# Side-chain replacements in an antibody against a DUF433 protein

The target is a bacterial DUF433 domain-containing protein: MSSENLLSRITIDPNICSGKPCIKGHRIWVSLILDLLAAGETMEEILSAYPNISREDILACIAYGAEIARDSYVELPLSGTREEAIT

The starting antibody Fv, numbered sequentially along each chain: VH: EVQLVESGGGLVKPGGSLRLSCAASGFTINDHIMHWVRQTPEKRLEWVATILRYSPTTYFPDSVKGRFTISRDNAKNSLYLQMNSLRAEDTAVYYCARQFYDEELGLPVGMAVWGQGTTVTVSS VL: DIVMTQTPLSLSVTPGQPASISCKSSQRLREVNDLSSLNWYLQKPGQSPQLLIYYASYRASGVPDRFSGSGSGTDFTLKISRVEAEDVGVYYCMQWSRKPYTFGGGTKVEIK

In silico complex, binder last:
Amino acid sequence: MSSENLLSRITIDPNICSGKPCIKGHRIWVSLILDLLAAGETMEEILSAYPNISREDILACIAYGAEIARDSYVELPLSGTREEAIT
Amino acid sequence: EVQLVESGGGLVKPGGSLRLSCAASGFTINDHIMHWVRQTPEKRLEWVATILRYSPTTYFPDSVKGRFTISRDNAKNSLYLQMNSLRAEDTAVYYCARQFYDEELGLPVGMAVWGQGTTVTVSS
Amino acid sequence: DIVMTQTPLSLSVTPGQPASISCKSSQRLREVNDLSSLNWYLQKPGQSPQLLIYYASYRASGVPDRFSGSGSGTDFTLKISRVEAEDVGVYYCMQWSRKPYTFGGGTKVEIK
């Protein structure tokens, strides 16, 4: 599954999920899925708890996070030094 | 109508074993995450096991890990709790519980439907 | 492990009067779509626990609107606007944001 095909599973609509990125056809935030993964939940656990989403939907959330990381820069506090992000 | 009926409780000596059953009706047990929860004589509630849907993957708290196992028999639409090396502190009423998915919220709800319970007493 | 502390331990209420039960967690509960994975249960005498409230504020099917839940972070409250005789029992909160899933110690509600 290409990352462009994966990203087509994500929607941003002010009338759905308060305009936050979410899985198309569901009211599940991309940030929710990423937070669950970061907390150590496995893909299997997420698919078991959320019966209406697919493995591809979870991968789409990851792909969206990767795009944001490429296109957005965050100031990081590193030993009293900050580096500006490059776009 | 959704129902969960536990059975298999009884009196057992410390170090013994017992298998609890939970018969499900009104739904397919393999389609849901299922839990076991126990209530001690002091009325404290404790989570003791989880099994994922369509999967042998299971979770336990440290207090029972290695002694208890949870399983399903899909042909009988039933959930089981195998309890080994039983201790006095395992004395409780044991409930099976079903997780459901709230379609409107798009979120799961743990331990939403409970059975009636079966009593296990571990005593000399 | 997240410790759930309920207060009061027991509550005697005149019929028709409000009641309020507090549940505090030892750690901030993880929010899911800005909702806390915190449920409330009622165990009526001789019965198993039944779900009243999930995600801190959503009433389960068939639960009267006199029951309401609120709170976030570490502090959660269940309110009964007008206590009825059928509301007698033990109320439990449960967090399920992080394993092991843990319950409060219970609050007994009685009619005086």

All structures and binding effects described here come from a predictive model, with none measured in a laboratory.

## Round 1: heavy S55→T

Suppose heavy S55→T were present. Would the antibody become a poorer binder?

Prediction: No, about as good as before. In CDR-H2, serine hydrogen-bonds to E44 on a target helix. Threonine keeps the hydroxyl and the bond, and its extra methyl adds no evident benefit. The starting design remains the baseline, the best design so far.

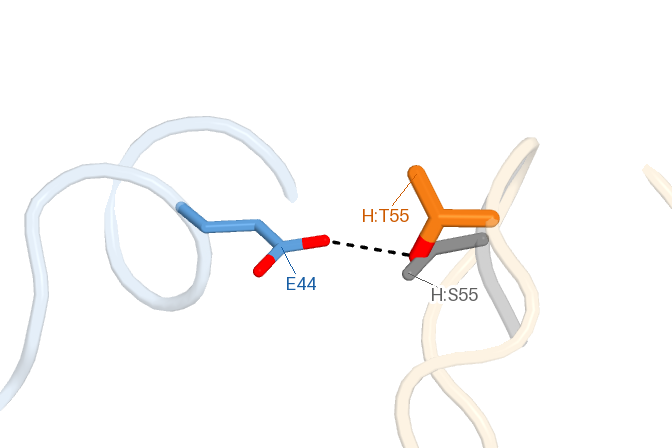
Heavy S55→T beside target E44, with the old side chain gray, the new one orange and the target blue. These views use one predicted model apiece and draw its polar contacts as dashes; the discussion ignores those that don't recur across predictions.

## Round 2: heavy L105→Y

Is heavy L105→Y expected to increase affinity for the target?

Prediction: No change is expected. This CDR-H3 leucine only grazes target R27, and tyrosine finds no lasting contact. Elsewhere, light R30 comes to rest against target L36, without an overall gain. Leucine stays.

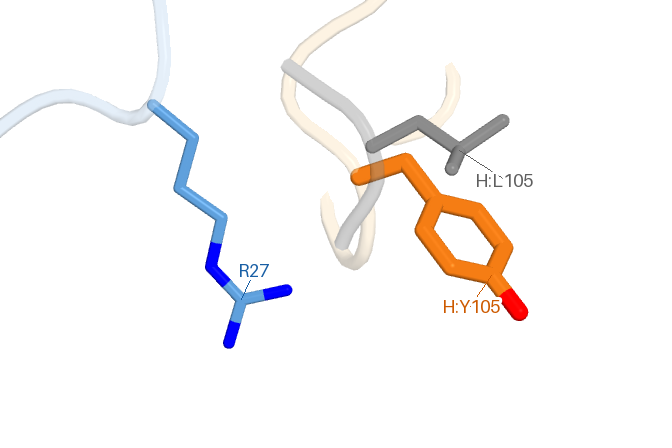
Heavy L105→Y with target R27.

## Round 3: heavy Y101→R

Would the heavy Y101→R variant be a stronger or a weaker candidate for binding?

Prediction: Weaker, it seems. The CDR-H3 tyrosine lies against target loop residues Y50 and P51, whose rings suit an aromatic partner. With arginine, the model cannot settle on a reliable binding arrangement, so lost ring packing is only a plausible explanation. The baseline keeps tyrosine.

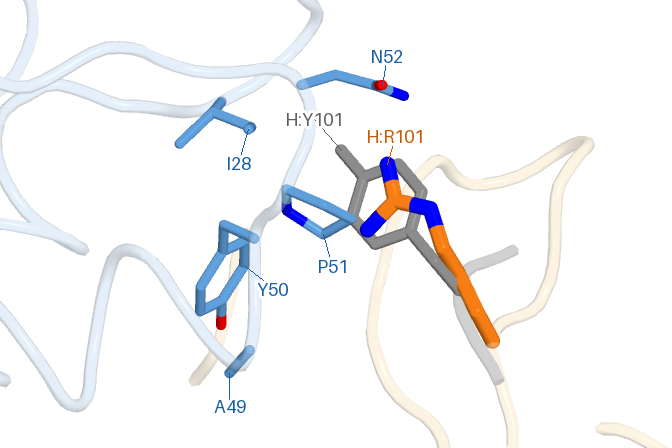
Heavy Y101→R with target residues including Y50 and P51.

## Round 4: heavy P108→I

Should we expect the heavy P108→I variant to keep, gain or lose binding?

Prediction: It is likely to lose binding. Proline sits against target A49 and Y50, where a helix gives way to a loop. The isoleucine complex is too uncertain for its contacts to be read. Proline, which is retained, may both fit this spot and hold CDR-H3 in shape.

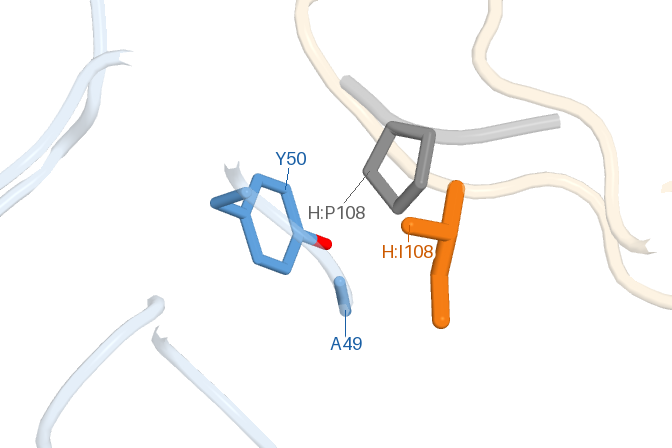
Heavy P108→I with target A49 and Y50.

## Round 5: light K99→R

Suppose the antibody carried light K99→R. Would it bind more poorly?

Prediction: No, about as well as before. Lysine in CDR-L3 forms a salt bridge with target E45, and arginine does the same. Either positive group appears to serve, so the baseline is unchanged.

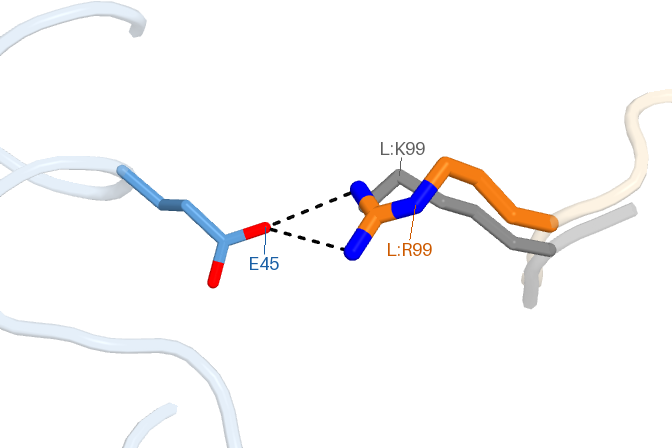
Light K99→R with target E45.

## Round 6: heavy I33→A

Is heavy I33→A expected to raise affinity?

Prediction: No; it should stay about level. The CDR-H1 isoleucine rests on target S48 and A49, whereas the smaller alanine hardly reaches S48. This patch of packing apparently contributes little, though isoleucine stays in the baseline.

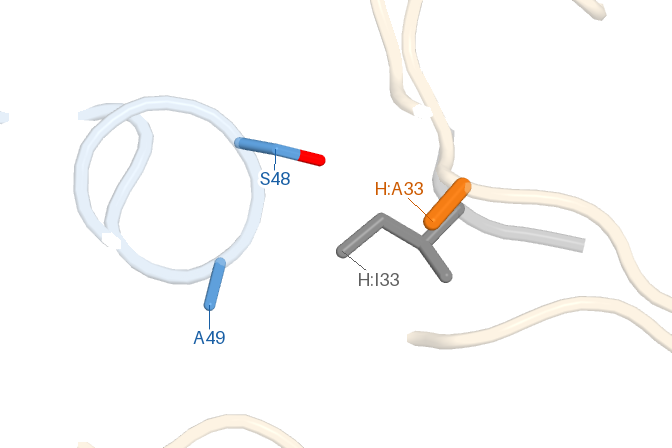
Heavy I33→A with target S48 and A49.

## Round 7: heavy Y101→K

Would heavy Y101→K make a stronger or a weaker candidate?

Prediction: A weaker one, it seems, and it is set aside. As with arginine, no dependable structure of the complex emerges. Both replacements swap an aromatic ring for a flexible, positive side chain, suggesting that target Y50 and P51 are better matched by tyrosine's flat face.

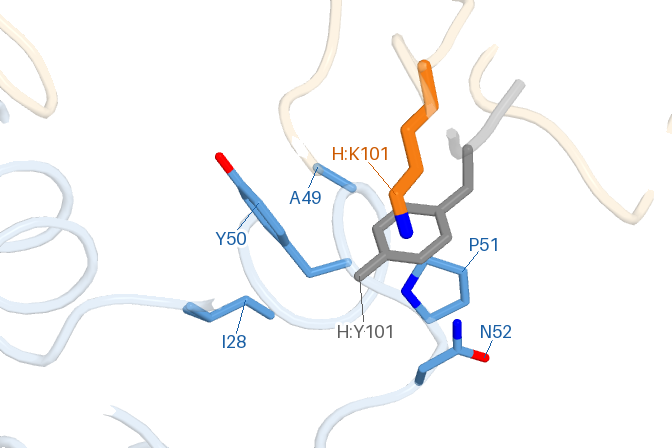
Heavy Y101→K with target I28 and A49 through N52.

## Round 8: heavy E103→Y

Is the heavy E103→Y variant expected to keep, gain or lose binding?

Prediction: It is likely to keep it. Glutamate in CDR-H3 hydrogen-bonds to target loop residue N52, while tyrosine leans against that same residue. One kind of contact seems to compensate for the other, and glutamate remains.

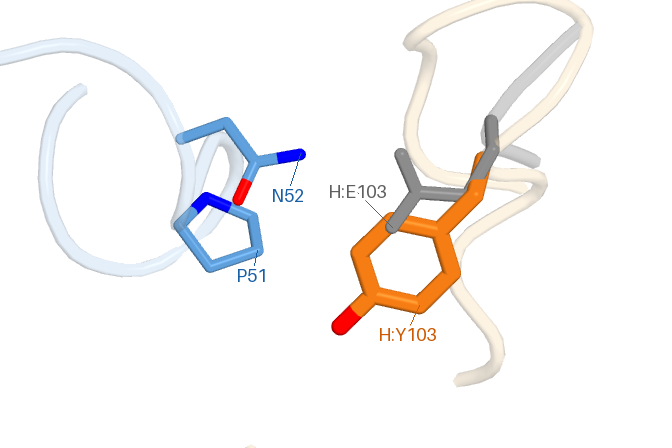
Heavy E103→Y with target P51 and N52.

## Round 9: light N33→T

Suppose light N33→T were introduced. Would binding suffer?

Prediction: No, it should be much as before. This CDR-L1 asparagine hydrogen-bonds to the backbone of target R27 and lies against W29. Threonine keeps the W29 contact but loses the bond, while light R30 gains contact with target L36. These changes may offset each other, and the baseline stands.

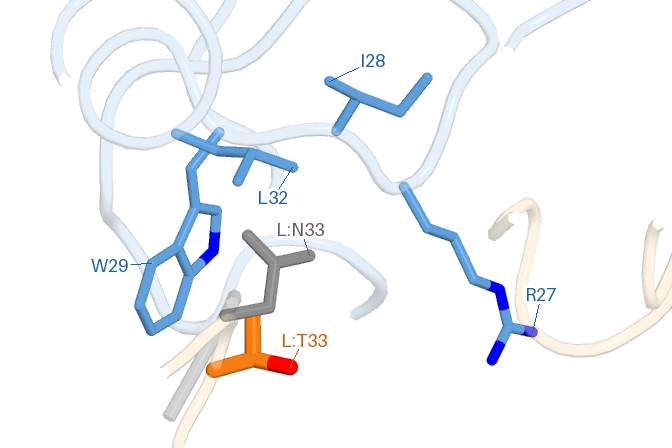
Light N33→T with target R27, I28, W29 and L32.

## Round 10: heavy E104→Q

Is heavy E104→Q expected to increase affinity?

Prediction: No; no difference is expected. An acid near target R27 might suggest a salt bridge, but this CDR-H3 glutamate merely brushes it, and neutral glutamine makes no persistent target contact. The charge seems to matter little, and the replacement is not adopted.

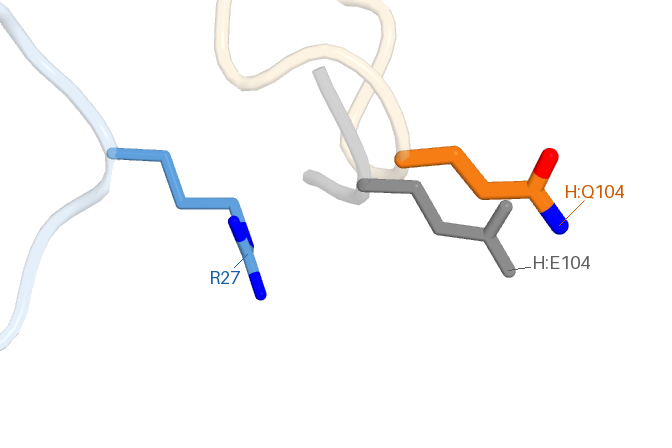
Heavy E104→Q with target R27.

## Round 11: heavy R53→S

Would the heavy R53→S variant be a stronger or a weaker candidate?

Prediction: Neither; it seems equivalent. The CDR-H2 arginine hydrogen-bonds to the backbone of target L47 and S48 and lies along S48 and P51. Serine gives up that reach, but preserves a bond from its own backbone to S48 and also bonds to S48 through its hydroxyl. Holding S48 may be enough. Arginine stays.

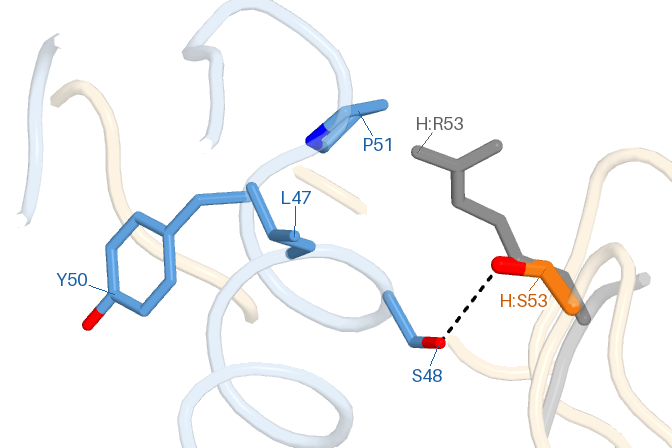
Heavy R53→S with target L47, S48, Y50 and P51.

## Round 12: heavy G106→D

Should we expect heavy G106→D to preserve, strengthen or weaken binding?

Prediction: It is likely to strengthen it. Glycine in CDR-H3 only skims target R27, I28 and Y50. Aspartate hydrogen-bonds to target H26 and the R27 backbone, and fits against R27 and I28. A short hydrogen-bond acceptor appears well suited to this loop's exposed polar groups. The variant becomes the baseline.

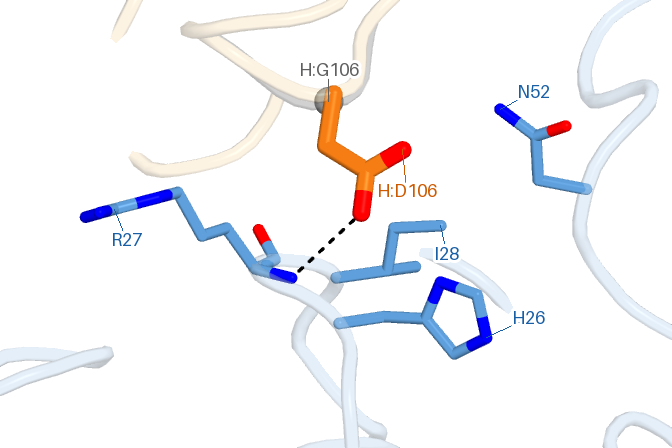
Heavy G106→D with target H26, R27, I28 and N52.

## Round 13: heavy T57→K

Suppose heavy T57→K were added. Would the antibody become a poorer binder?

Prediction: No, about as good as the baseline. Threonine in CDR-H2 hydrogen-bonds to target E44. Lysine could in principle form a salt bridge, yet scarcely meets that glutamate. The threonine bond looks dispensable, perhaps because heavy S55 also engages E44. Threonine is kept.

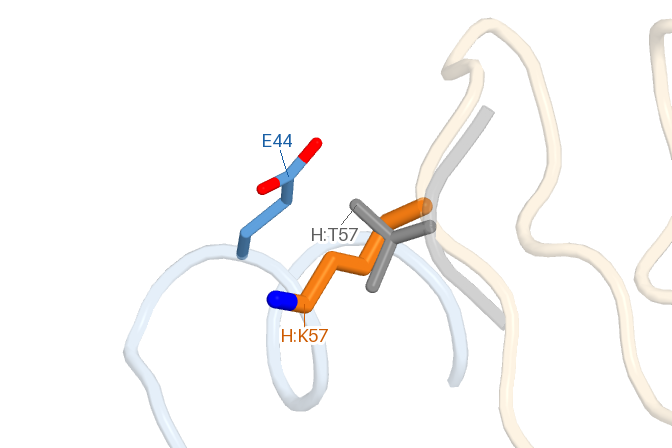
Heavy T57→K with target E44.

## Round 14: heavy Y59→F

Is heavy Y59→F expected to improve affinity?

Prediction: No, it is expected to hold steady. This CDR-H2 tyrosine both rests against target E45 and hydrogen-bonds to it. Phenylalanine retains only the ring contact, which suggests that the hydroxyl adds little. The baseline keeps tyrosine.

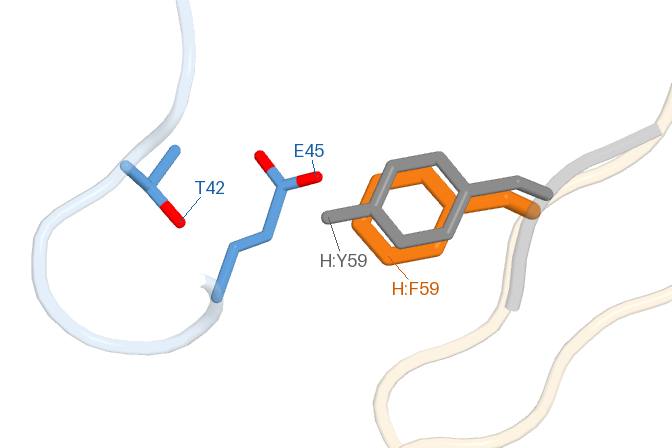
Heavy Y59→F with target T42 and E45.

## Round 15: light N33→Q

Would light N33→Q give a stronger or a weaker candidate for binding?

Prediction: Much stronger, it seems. In the current baseline, asparagine hydrogen-bonds to the backbone of both target R27 and W29 and sits against W29. Glutamine preserves all of this and also reaches target L32, on a helix. Its extra methylene plausibly adds nonpolar packing while leaving the amide well placed, although that contact alone may not explain so large a gain. Light Q33 joins heavy D106 in the baseline.

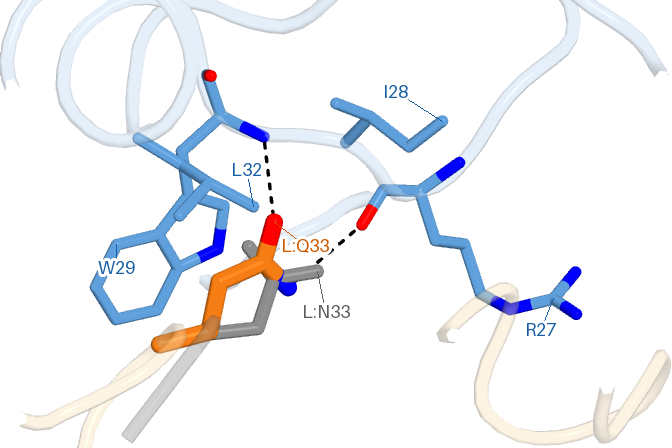
Light N33→Q with target R27, I28, W29 and L32.

## Round 16: light V32→L

Is the light V32→L variant expected to keep, gain or lose binding?

Prediction: It is likely to keep it. The CDR-L1 valine makes a hydrophobic contact with the target's L32. Leucine meets the same partner, and its added bulk gains no other. Valine remains.

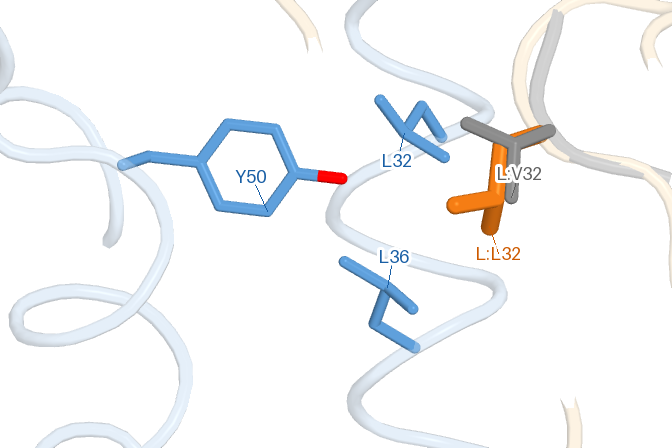
Light V32→L with target L32, L36 and Y50.

## Round 17: light Q33→G

Suppose light Q33→G were present. Would the antibody be a poorer binder?

Prediction: Yes, a poorer one. Glycine loses glutamine's bonds to the backbone of target R27 and W29, along with its packing against L32, leaving only a faint touch on W29. This supports the idea that the side chain anchors CDR-L1 here. Glutamine is retained.

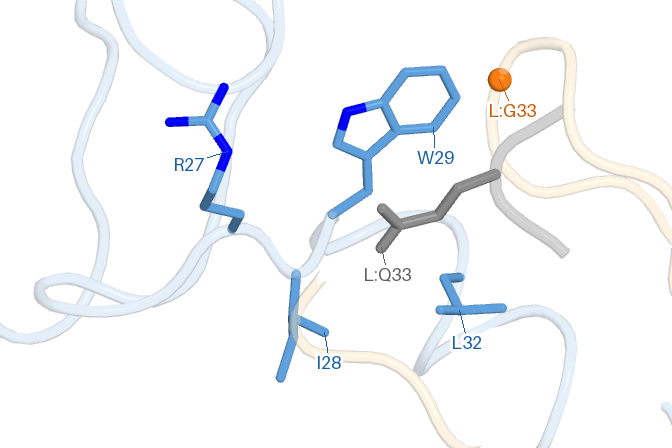
Light Q33→G with target R27, I28, W29 and L32.

## Round 18: heavy D106→L

Is heavy D106→L expected to increase affinity?

Prediction: No; a large decrease is expected. In this baseline, aspartate bonds to the backbone of target R27 and nestles against R27 and I28. Leucine loses those contacts and lies against target H26 instead. It branches much as aspartate does, but its bulkier, nonpolar side chain cannot accept a hydrogen bond, which probably makes it a poor partner for this loop. Aspartate stays.

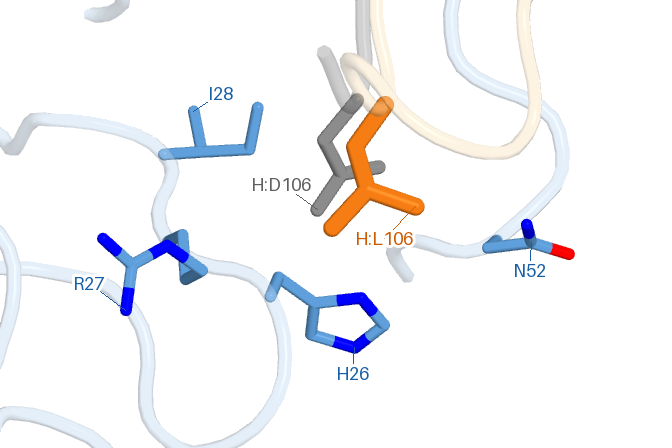
Heavy D106→L with target H26, R27, I28 and N52.

## The resulting design

The best design overall carries heavy G106→D and light N33→Q, and is predicted to bind far better than the start: VH: EVQLVESGGGLVKPGGSLRLSCAASGFTINDHIMHWVRQTPEKRLEWVATILRYSPTTYFPDSVKGRFTISRDNAKNSLYLQMNSLRAEDTAVYYCARQFYDEELDLPVGMAVWGQGTTVTVSS VL: DIVMTQTPLSLSVTPGQPASISCKSSQRLREVQDLSSLNWYLQKPGQSPQLLIYYASYRASGVPDRFSGSGSGTDFTLKISRVEAEDVGVYYCMQWSRKPYTFGGGTKVEIK

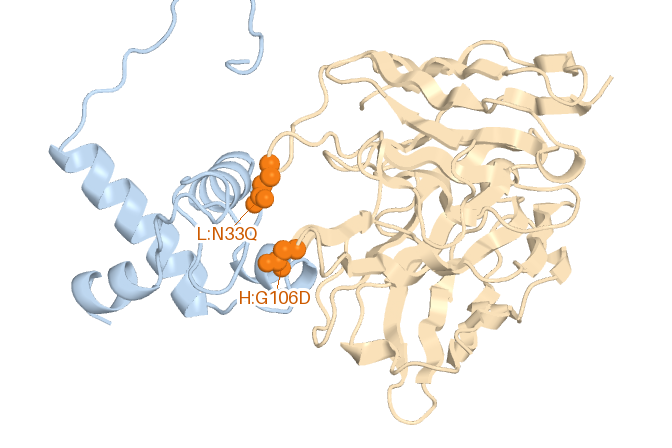
The whole final complex, with the target pale blue, the antibody pale orange, and the side chains from heavy G106→D and light N33→Q as orange spheres.

## What this target wants from a binder

The predictions favor polar side chains that reach the backbone of the target's H26 to W29 loop. At heavy 106, aspartate is preferred to glycine and strongly preferred to leucine. At light 33, they favor glutamine, which bonds to that backbone while reaching target L32. Around target A49, Y50 and P51, they favor aromatic tyrosine at heavy 101 and proline at heavy 108.

The helical surface from target E44 to S48 looks more tolerant. Lysine or arginine serves at light 99, serine or threonine at heavy 55, and tyrosine or phenylalanine at heavy 59. Heavy 33, 53 and 57 each accept a quite different side chain, though these replacements are only assessed singly. Beside target L32, either valine or leucine suits light 32.

The predictions argue against a positive side chain at heavy 101, isoleucine at heavy 108, glycine at light 33 and, especially, leucine at heavy 106.